The target was sarcosine oxidase subunit gamma from an unclassified Mesorhizobium, possibly a single domain of it.

Target sequence: MTDLSHGRTAIRIAGPKAEWVLAKFFAIDFALPAFPIGSGRSTTHHDVFAQIQRTGADQFDIYVFRSFARSFWKALCHASEEVGYEVQ

Starting nanobody, numbered sequentially along the chain: QVQLQESGGGLVQAGGSLRLSCAASGRTSGIIIMAWFRQTPGKEREFVAAIIWSVDVTLYADSVKGRLTISRGNAKNTVSLQMNVLKPDDTAVYYCAAKLRGSSELFSYWGQGTQVTVSS

Here is the predicted structure of the unmutated complex.
């Protein structure tokens, strides 16, 4: 879904391993002391700029500034395949 | 082969709730993500929610966050979509989809869809 208000699209990611999944492709320390609830970070993965907000202990909102939500989604799916191998 | 079967669609008043279910059968051991998409006539299929099976991480489109919740169902290889505070804009055919480990496609398997209609 394209976000028309600022050219941004948002996805909420949640779960006890949300930090672990995000750490697979963003070079940010997602641990709670380093990334408190209510705080945000800006980062880039490949050509996708992302703004990430922690909205709860196990919950983040991810905003991408370009209409590349599909590219971000594909990257997340590929990282999730790696999580499946490494966690299991 | 994996088969996906949705259920729980129907007609509901605005502000109401529905719970969709999707059951996977066949060779389900390779499923790594299950997801819900929706489509209205004349528009492209839109991502709604997903769950990463092995780690219970959920993802939501911004348009539905806080109102729709994806979770594992009670039965094996089942996911649910709890839909609260429904709006007319939520009217669509809802599709269940699955991503299998190692597939070249993001989502290779799709259900036939279940209609959700939200009236004023």
């Amino acid at each position: 879904m394209t976000d028309l208000s600022h050219g941004r699209t948002a996805i909420r990611i949640a779960g006890p391993k949300a930090e672990w999944v995000l750490a697979k492709f963003f070079a940010i320390d997602f641990a709670l002391p380093a990334f408190p609830i209510g705080s945000g970070r800006s980062t880039t993965h490949h050509d996708v700029f992302a703004q990430i907000q922690r909205t709860g202990a196990d919950q983040f909102d991810i905003y991408v500034f370009r209409s590349f939500a599909r590219s971000f989604w594909k990257a997340l799916c590929h990282a999730s395949e790696e999580v499946g191998y490494e966690v299991q | 082969q994996v088969q996906l079967q949705e259920s729980g669609g129907g007609l509901v008043q605005a502000g109401g709730s529905l719970r969709l279910s999707c059951a996977a059968s066949g060779r389900t051991s390779g499923i790594i993500i299950m997801a819900w998409f929706r489509q209205t006539p004349g528009k492209e299929r839109e991502f709604v929610a997903a769950i990463i099976w092995s780690v219970d991480v959920t993802l939501y489109a911004d348009s539905v966050k806080g109102r729709l919740t994806i979770s594992r169902g009670n039965a094996k290889n089942t996911v649910s979509l709890q839909m609260n505070v429904l709006k007319p804009d939520d009217t669509a055919v809802y599709y269940c989809a699955a991503k299998l480990r190692g597939s070249s496609e993001l989502f290779s398997y799709w259900g036939q869809g279940t209609q959700v209609t939200v009236s004023s």

All structures and binding effects described here were predicted by computation, and none was measured.

The first mutant, Leu106→Pro, changed a CDR3 leucine that lay against target Trp73, Lys74 and Cys77. Predicted affinity increased, and this mutant replaced the starting design as the reference. Proline only grazed Lys74 and Cys77, but binder Ile32 and Ile33 gained contact with target Ser80, and binder Ile52 with target Val21. The benefit may have come from this closer seating elsewhere.

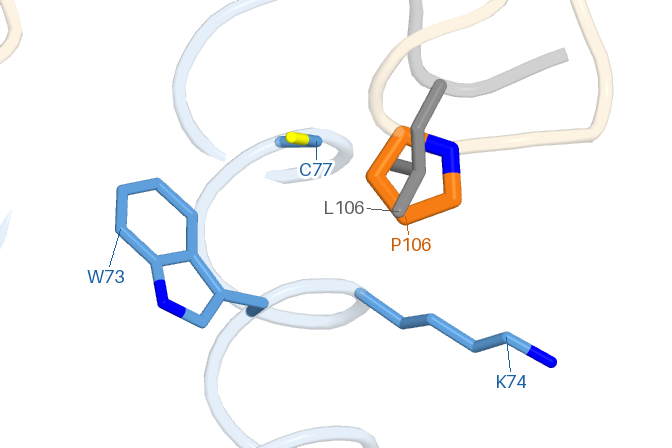
Leu106→Pro with target Trp73, Lys74 and Cys77, showing the old side chain in gray, the new one in orange and target residues in blue. The close-ups each come from a single predicted structure, whose polar contacts are dashed; the text counts only contacts that most of the models share.

Phe107→Leu replaced a CDR3 ring that rested on target Trp73. The calculation disfavored it. Leucine still reached Trp73, and binder Ala50 now touched it too, but an aliphatic side chain probably matched the flat indole less well.

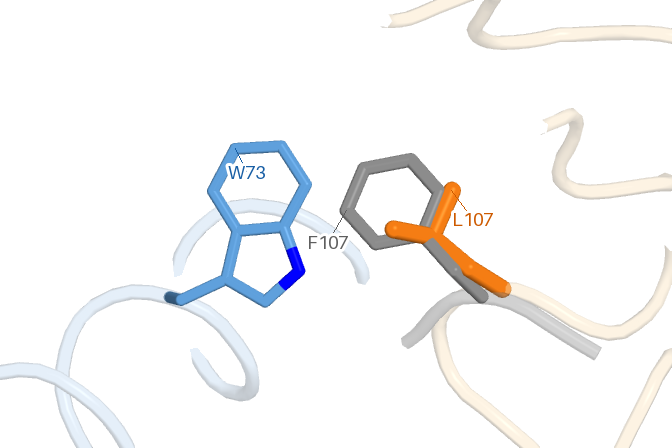
Phe107→Leu with target Trp73.

Asp56→Met altered a CDR2 residue that merely brushed target Ala14 and Gly15. Predicted affinity was lower. Methionine added only a faint touch on target Pro16, while binder Ile32, Ile52 and Val57 lost contact with target Ser80, Val21 and Ala18, respectively. The long side chain may have unsettled the surrounding fit.

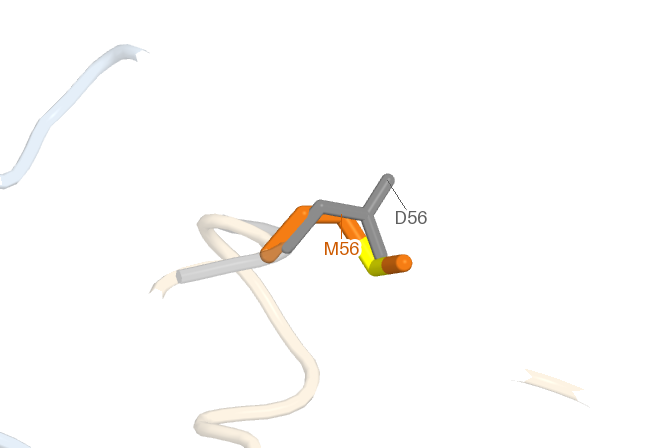
Asp56→Met, with no target residue near enough to draw.

Thr58→Val fell in CDR2, where the threonine shared a backbone hydrogen bond with target Ala14. The mutation was predicted to be harmless, without a gain, and was not kept. Valine added side-chain contact with Ala14 and preserved the bond, which needs no particular side chain.

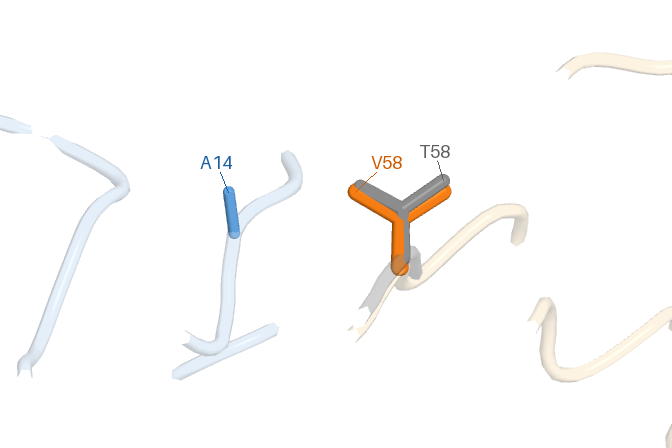
Thr58→Val with target Ala14.

Ser103→Arg changed a CDR3 serine that had no steady contact with the target. The calculation favored this mutant, which became the reference and carried Pro106 with it. Arginine found no lasting partner either, so the contacts did not explain the gain.

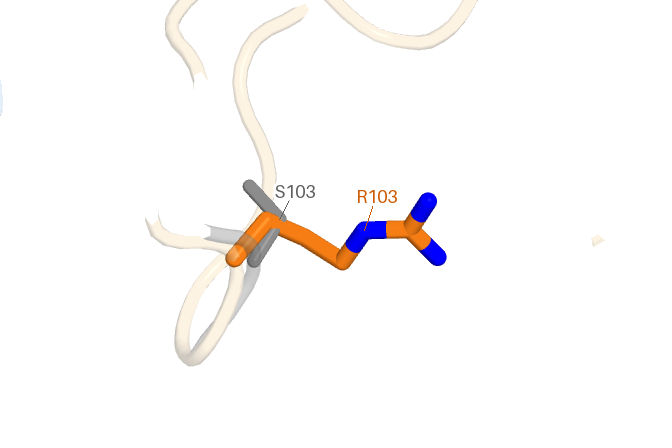
Ser103→Arg, with no target residue in drawing range.

Leu59→Tyr replaced a CDR2 leucine nestled among target Ile11, Ile13 and Leu76, where strand meets helix. Predicted affinity fell sharply. The mutant could not be placed on the target reliably, so its contacts were unknown. A rigid ring with a polar hydroxyl plausibly suited this hydrophobic pocket poorly.

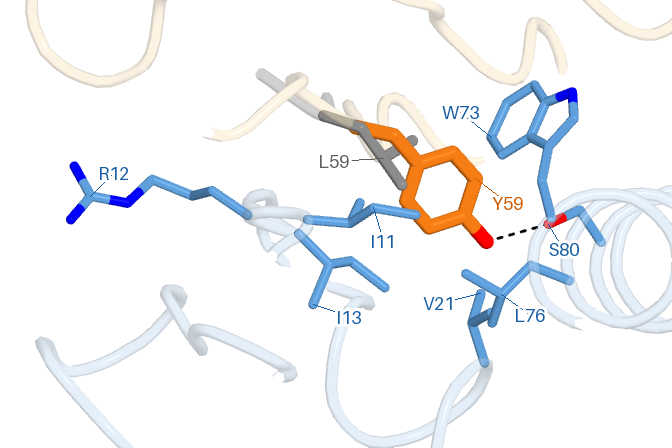
Leu59→Tyr with target Ile11, Arg12, Ile13, Val21, Trp73, Leu76 and Ser80.

Leu59→Trp put an indole in place of the same leucine, between target Ile11, Ile13 and Leu76. It was far inferior by the score. Tryptophan kept those partners and reached target Val21 and Ile62, but binder Ile32 lost target Ser80 and binder Val55 lost target Trp20. Both aromatic mutants suggested a pocket too tight for a large ring.

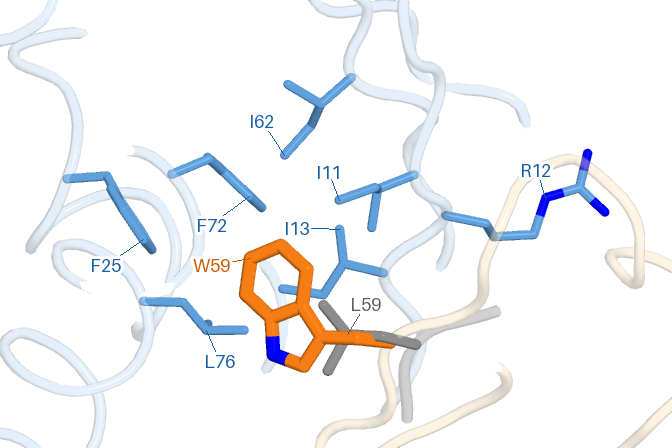
Leu59→Trp with target Ile11, Arg12, Ile13, Phe25, Ile62, Phe72 and Leu76.

Lys99→His changed a CDR3 lysine that touched target Cys77 and formed a salt bridge with target Glu81. Predicted affinity rose, and His99 joined Arg103 and Pro106 in the reference. Histidine kept the Cys77 contact and hydrogen-bonded to Glu81, although binder Arg101 lost its contact with that glutamate. A compact polar ring may have served both partners at less cost than ordering a flexible lysine.

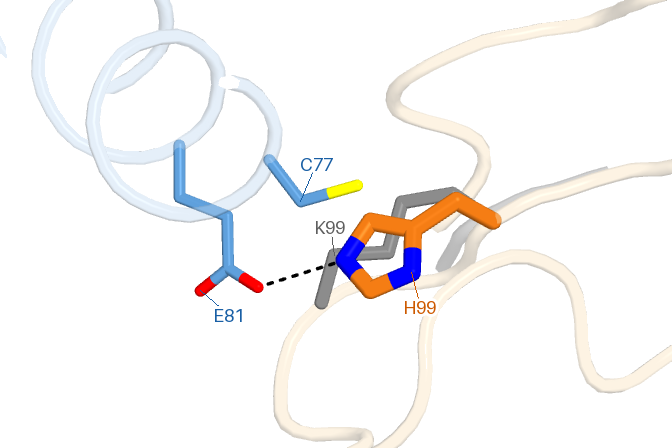
Lys99→His with target Cys77 and Glu81.

Arg103→Val removed a CDR3 arginine that by then grazed target Glu81. Predicted affinity was about the same, and arginine stayed. Valine made no steady contact, so the earlier gain over serine probably did not depend on positive charge.

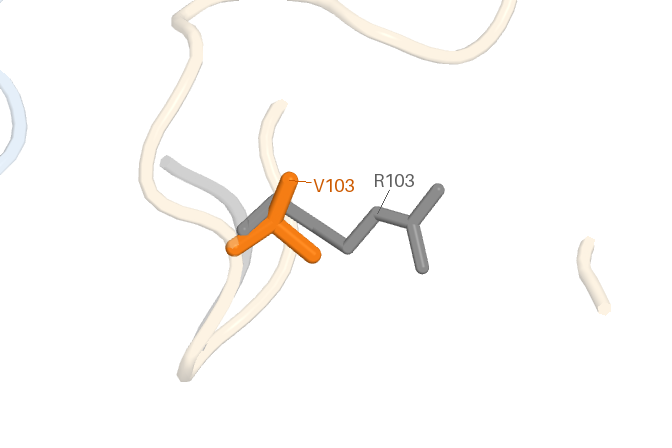
Arg103→Val, with no target residue close enough to show.

Pro106→Met replaced the proline, which in the current reference sat against target Trp73, Lys74 and Cys77. The two were about level by the score, and proline was retained. Methionine kept those contacts and extended to target Arg70, but binder Glu105 lost its salt bridge to Arg70 and binder Phe47 lost target Ile11. These changes may have cancelled, and proline's rigidity did not appear essential.

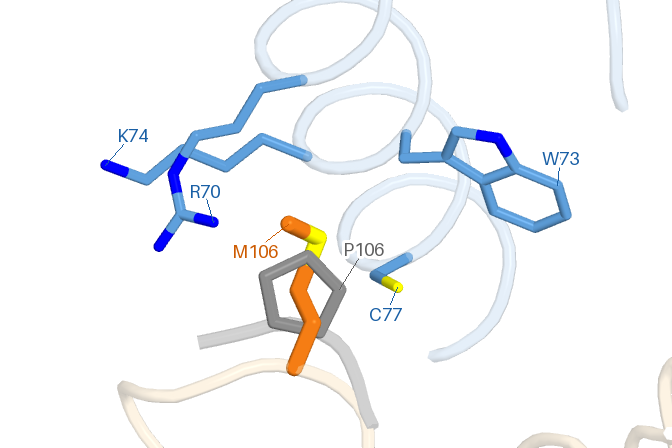
Pro106→Met with target Arg70, Trp73, Lys74 and Cys77.

His99→Trp enlarged the ring that touched target Cys77 and hydrogen-bonded to target Glu81. The mutation was predicted to be very harmful. Tryptophan lay against target Trp73, Lys74 and Cys77 but made no bond to Glu81. Binder Gly102 also lost its backbone hydrogen bond to Glu81, and binder Pro106 lost Cys77. The bulk probably displaced CDR3 from its polar anchor.

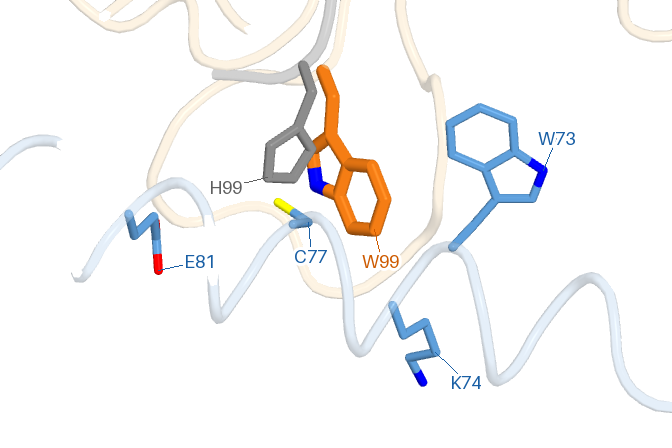
His99→Trp with target Trp73, Lys74, Cys77 and Glu81.

Phe107→Leu was tried again on the updated reference, where the phenylalanine still leaned on target Trp73. Predicted affinity decreased. Leucine held that contact and binder Phe37 gained it, but binder Pro106 lost Trp73 and binder Val55 lost target Trp20. The same result in two backgrounds supported a preference for an aromatic partner here.

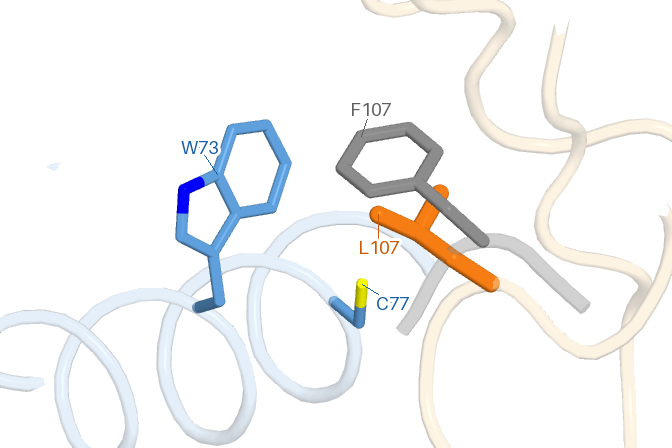
Phe107→Leu with target Trp73 and Cys77.

Thr58→Leu placed a larger side chain on the residue whose backbone bonded to target Ala14. The calculation was essentially indifferent, and threonine remained. The bond survived, as it had with valine, suggesting that this position contributed mainly through its backbone.

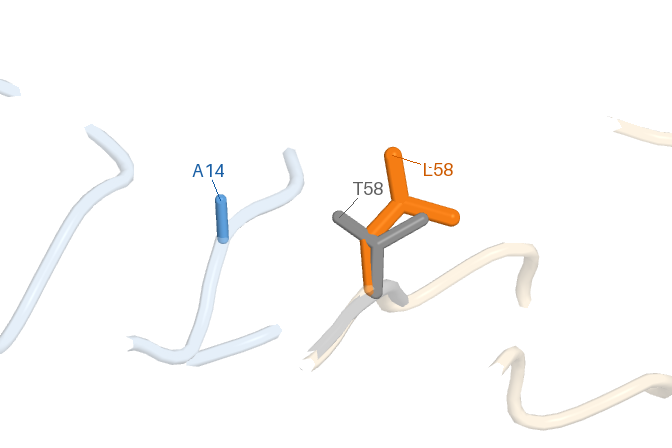
Thr58→Leu with target Ala14.

Ile52→Val trimmed one carbon from a CDR2 residue touching target Val21 and Ser80. Predicted affinity hardly moved, and the reference was unchanged. Valine lost Val21 but kept Ser80, while binder Arg101 regained target Glu81. A branched hydrophobic side chain of this size was apparently enough.

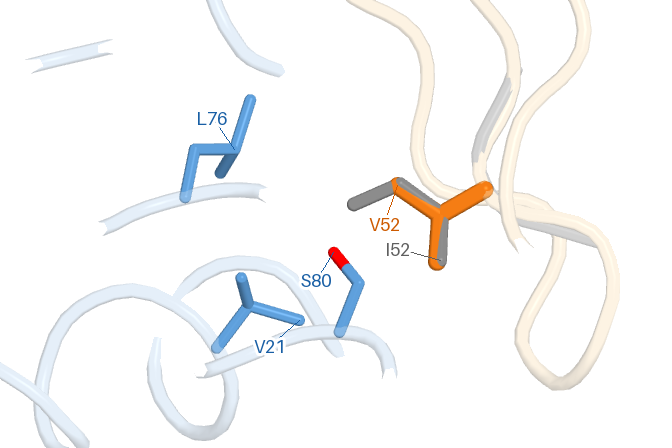
Ile52→Val with target Val21, Leu76 and Ser80.

Ile32→Arg introduced a charge in CDR1, where isoleucine lay against target Ser80 and Glu81. The calculation strongly disfavored it. Arginine touched both, and binder Arg101 again reached Glu81, so the contacts alone did not account for the drop. Arg32 formed no salt bridge, and its charge may have been partly buried without compensation.

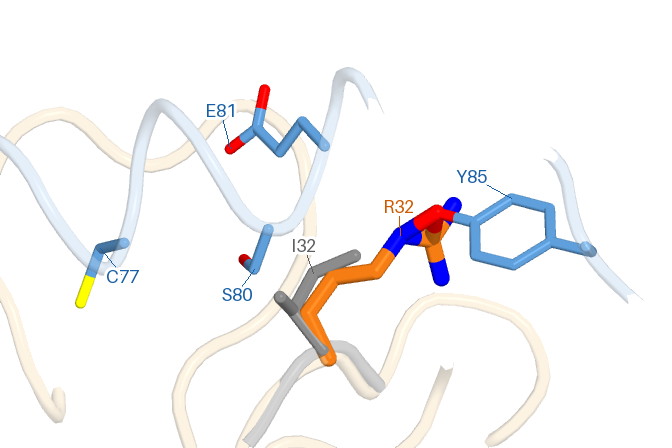
Ile32→Arg with target Cys77, Ser80, Glu81 and Tyr85.

Val55→Gln changed a CDR2 valine set among target Lys17, Trp20 and Val83. Predicted affinity was much lower. Glutamine kept Lys17 and Val83 and hydrogen-bonded to the Val83 backbone, but lost Trp20. One new bond probably could not repay placing a polar amide in a largely nonpolar niche.

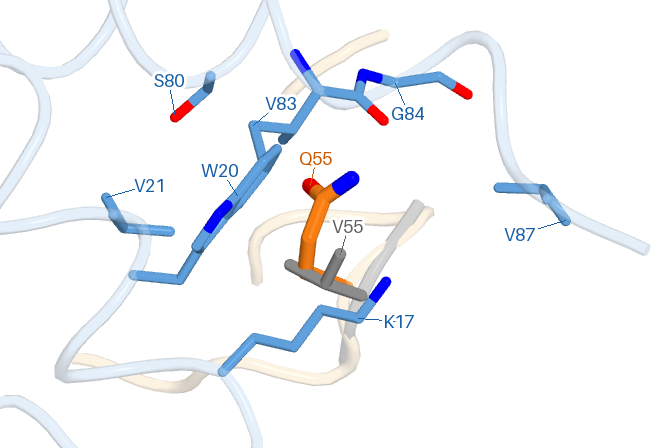
Val55→Gln with target Lys17, Trp20, Val21, Ser80, Val83, Gly84 and Val87.

Ile52→Ala cut the side chain spanning target Val21 and Ser80 down to a methyl group. Predicted affinity dropped steeply. Alanine scarcely reached Ser80. Binder Ile33 gained target Leu76, binder Ala50 gained target Trp73, and binder Ser54 bonded to the Ser80 backbone, but these evidently did not compensate. Alanine likely left a gap that valine had still largely filled.

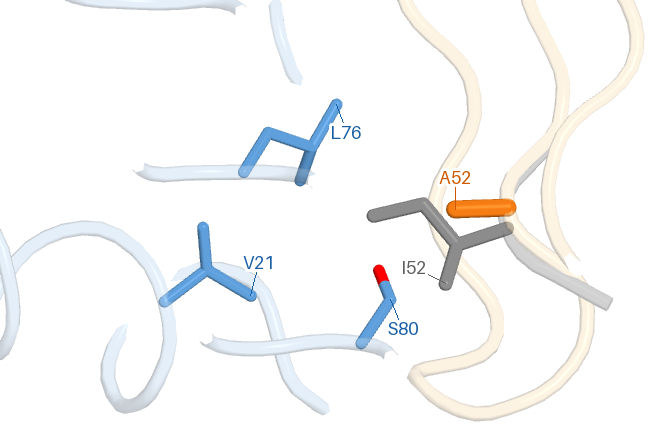
Ile52→Ala with target Val21, Leu76 and Ser80.

Gly102→Leu added a side chain to a CDR3 residue whose backbone hydrogen-bonded to target Glu81. The mutation was predicted to be neutral and was not adopted. The bond persisted, binder Arg101 touched Glu81, and binder Glu105 gained a salt bridge with target Lys74. The backbone bond seemed to matter more than the side chain.

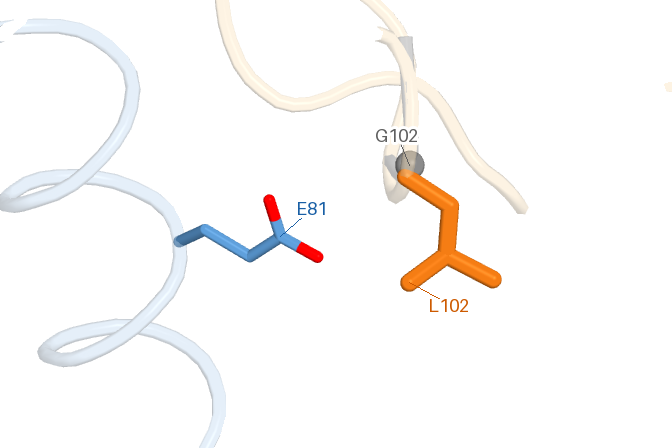
Gly102→Leu with target Glu81.

Asp56→Gly removed the CDR2 side chain that lightly touched target Ala14. Predicted affinity was essentially unchanged, and aspartate stayed. Glycine made no steady contact. This peripheral side chain appeared dispensable, although the longer methionine had carried a penalty.

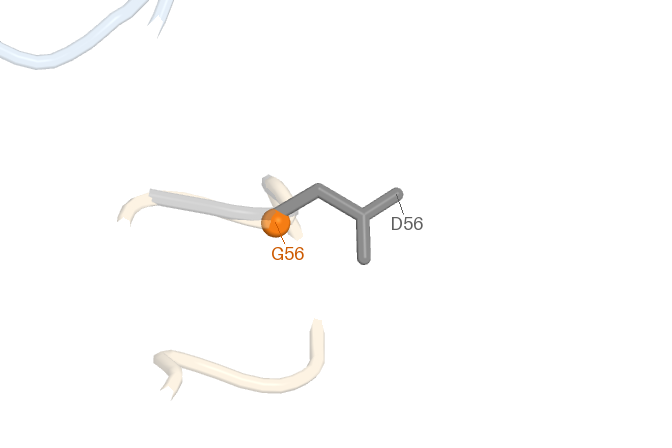
Asp56→Gly, with no target residue near enough to draw.

The best design overall was Lys99→His/Ser103→Arg/Leu106→Pro, with all its mutations in CDR3. It was far superior to the starting nanobody by the score, and its interface was predicted with confidence.

Final sequence: QVQLQESGGGLVQAGGSLRLSCAASGRTSGIIIMAWFRQTPGKEREFVAAIIWSVDVTLYADSVKGRLTISRGNAKNTVSLQMNVLKPDDTAVYYCAAHLRGRSEPFSYWGQGTQVTVSS

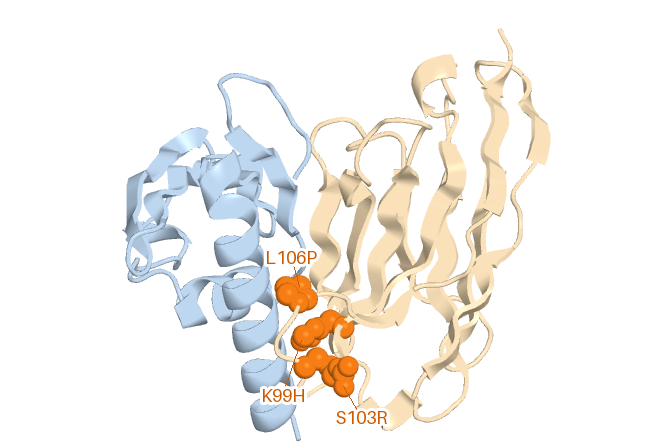
The whole final complex, with the target in pale blue, the binder in pale orange and the side chains that differ from the start as orange spheres.

Against this target, the predictions favored a binder that paired with an exposed strand and covered the neighboring helices with well-sized hydrophobic side chains. Binder Thr58, Tyr60 and Asp62 made backbone hydrogen bonds to target Ala14, Arg12 and Ala10, respectively. Salt bridges joined binder Lys65 to target Asp61 and binder Glu105 to target Arg70, though neither binder residue was varied.

On the binder, the calculation preferred leucine at 59 for the pocket of target Ile11, Ile13 and Leu76, and isoleucine or valine at 52 near target Ser80. It also favored valine at 55 beside target Trp20, isoleucine at 32 over target Ser80 and Glu81, and phenylalanine at 107 against target Trp73. Target Glu81 was best served by histidine at binder position 99, together with the backbone of 102. Proline and methionine did about equally well at 106, as did arginine and valine at 103, while 58 and 102 tolerated the substitutions tried.

The predictions argued against large aromatics at binder position 59, tryptophan at 99, arginine at 32, glutamine at 55 and alanine at 52, and less strongly against leucine at 107 and methionine at 56. Extra contacts alone were a poor guide to predicted affinity, particularly when a bulky residue gained them at its neighbors' expense.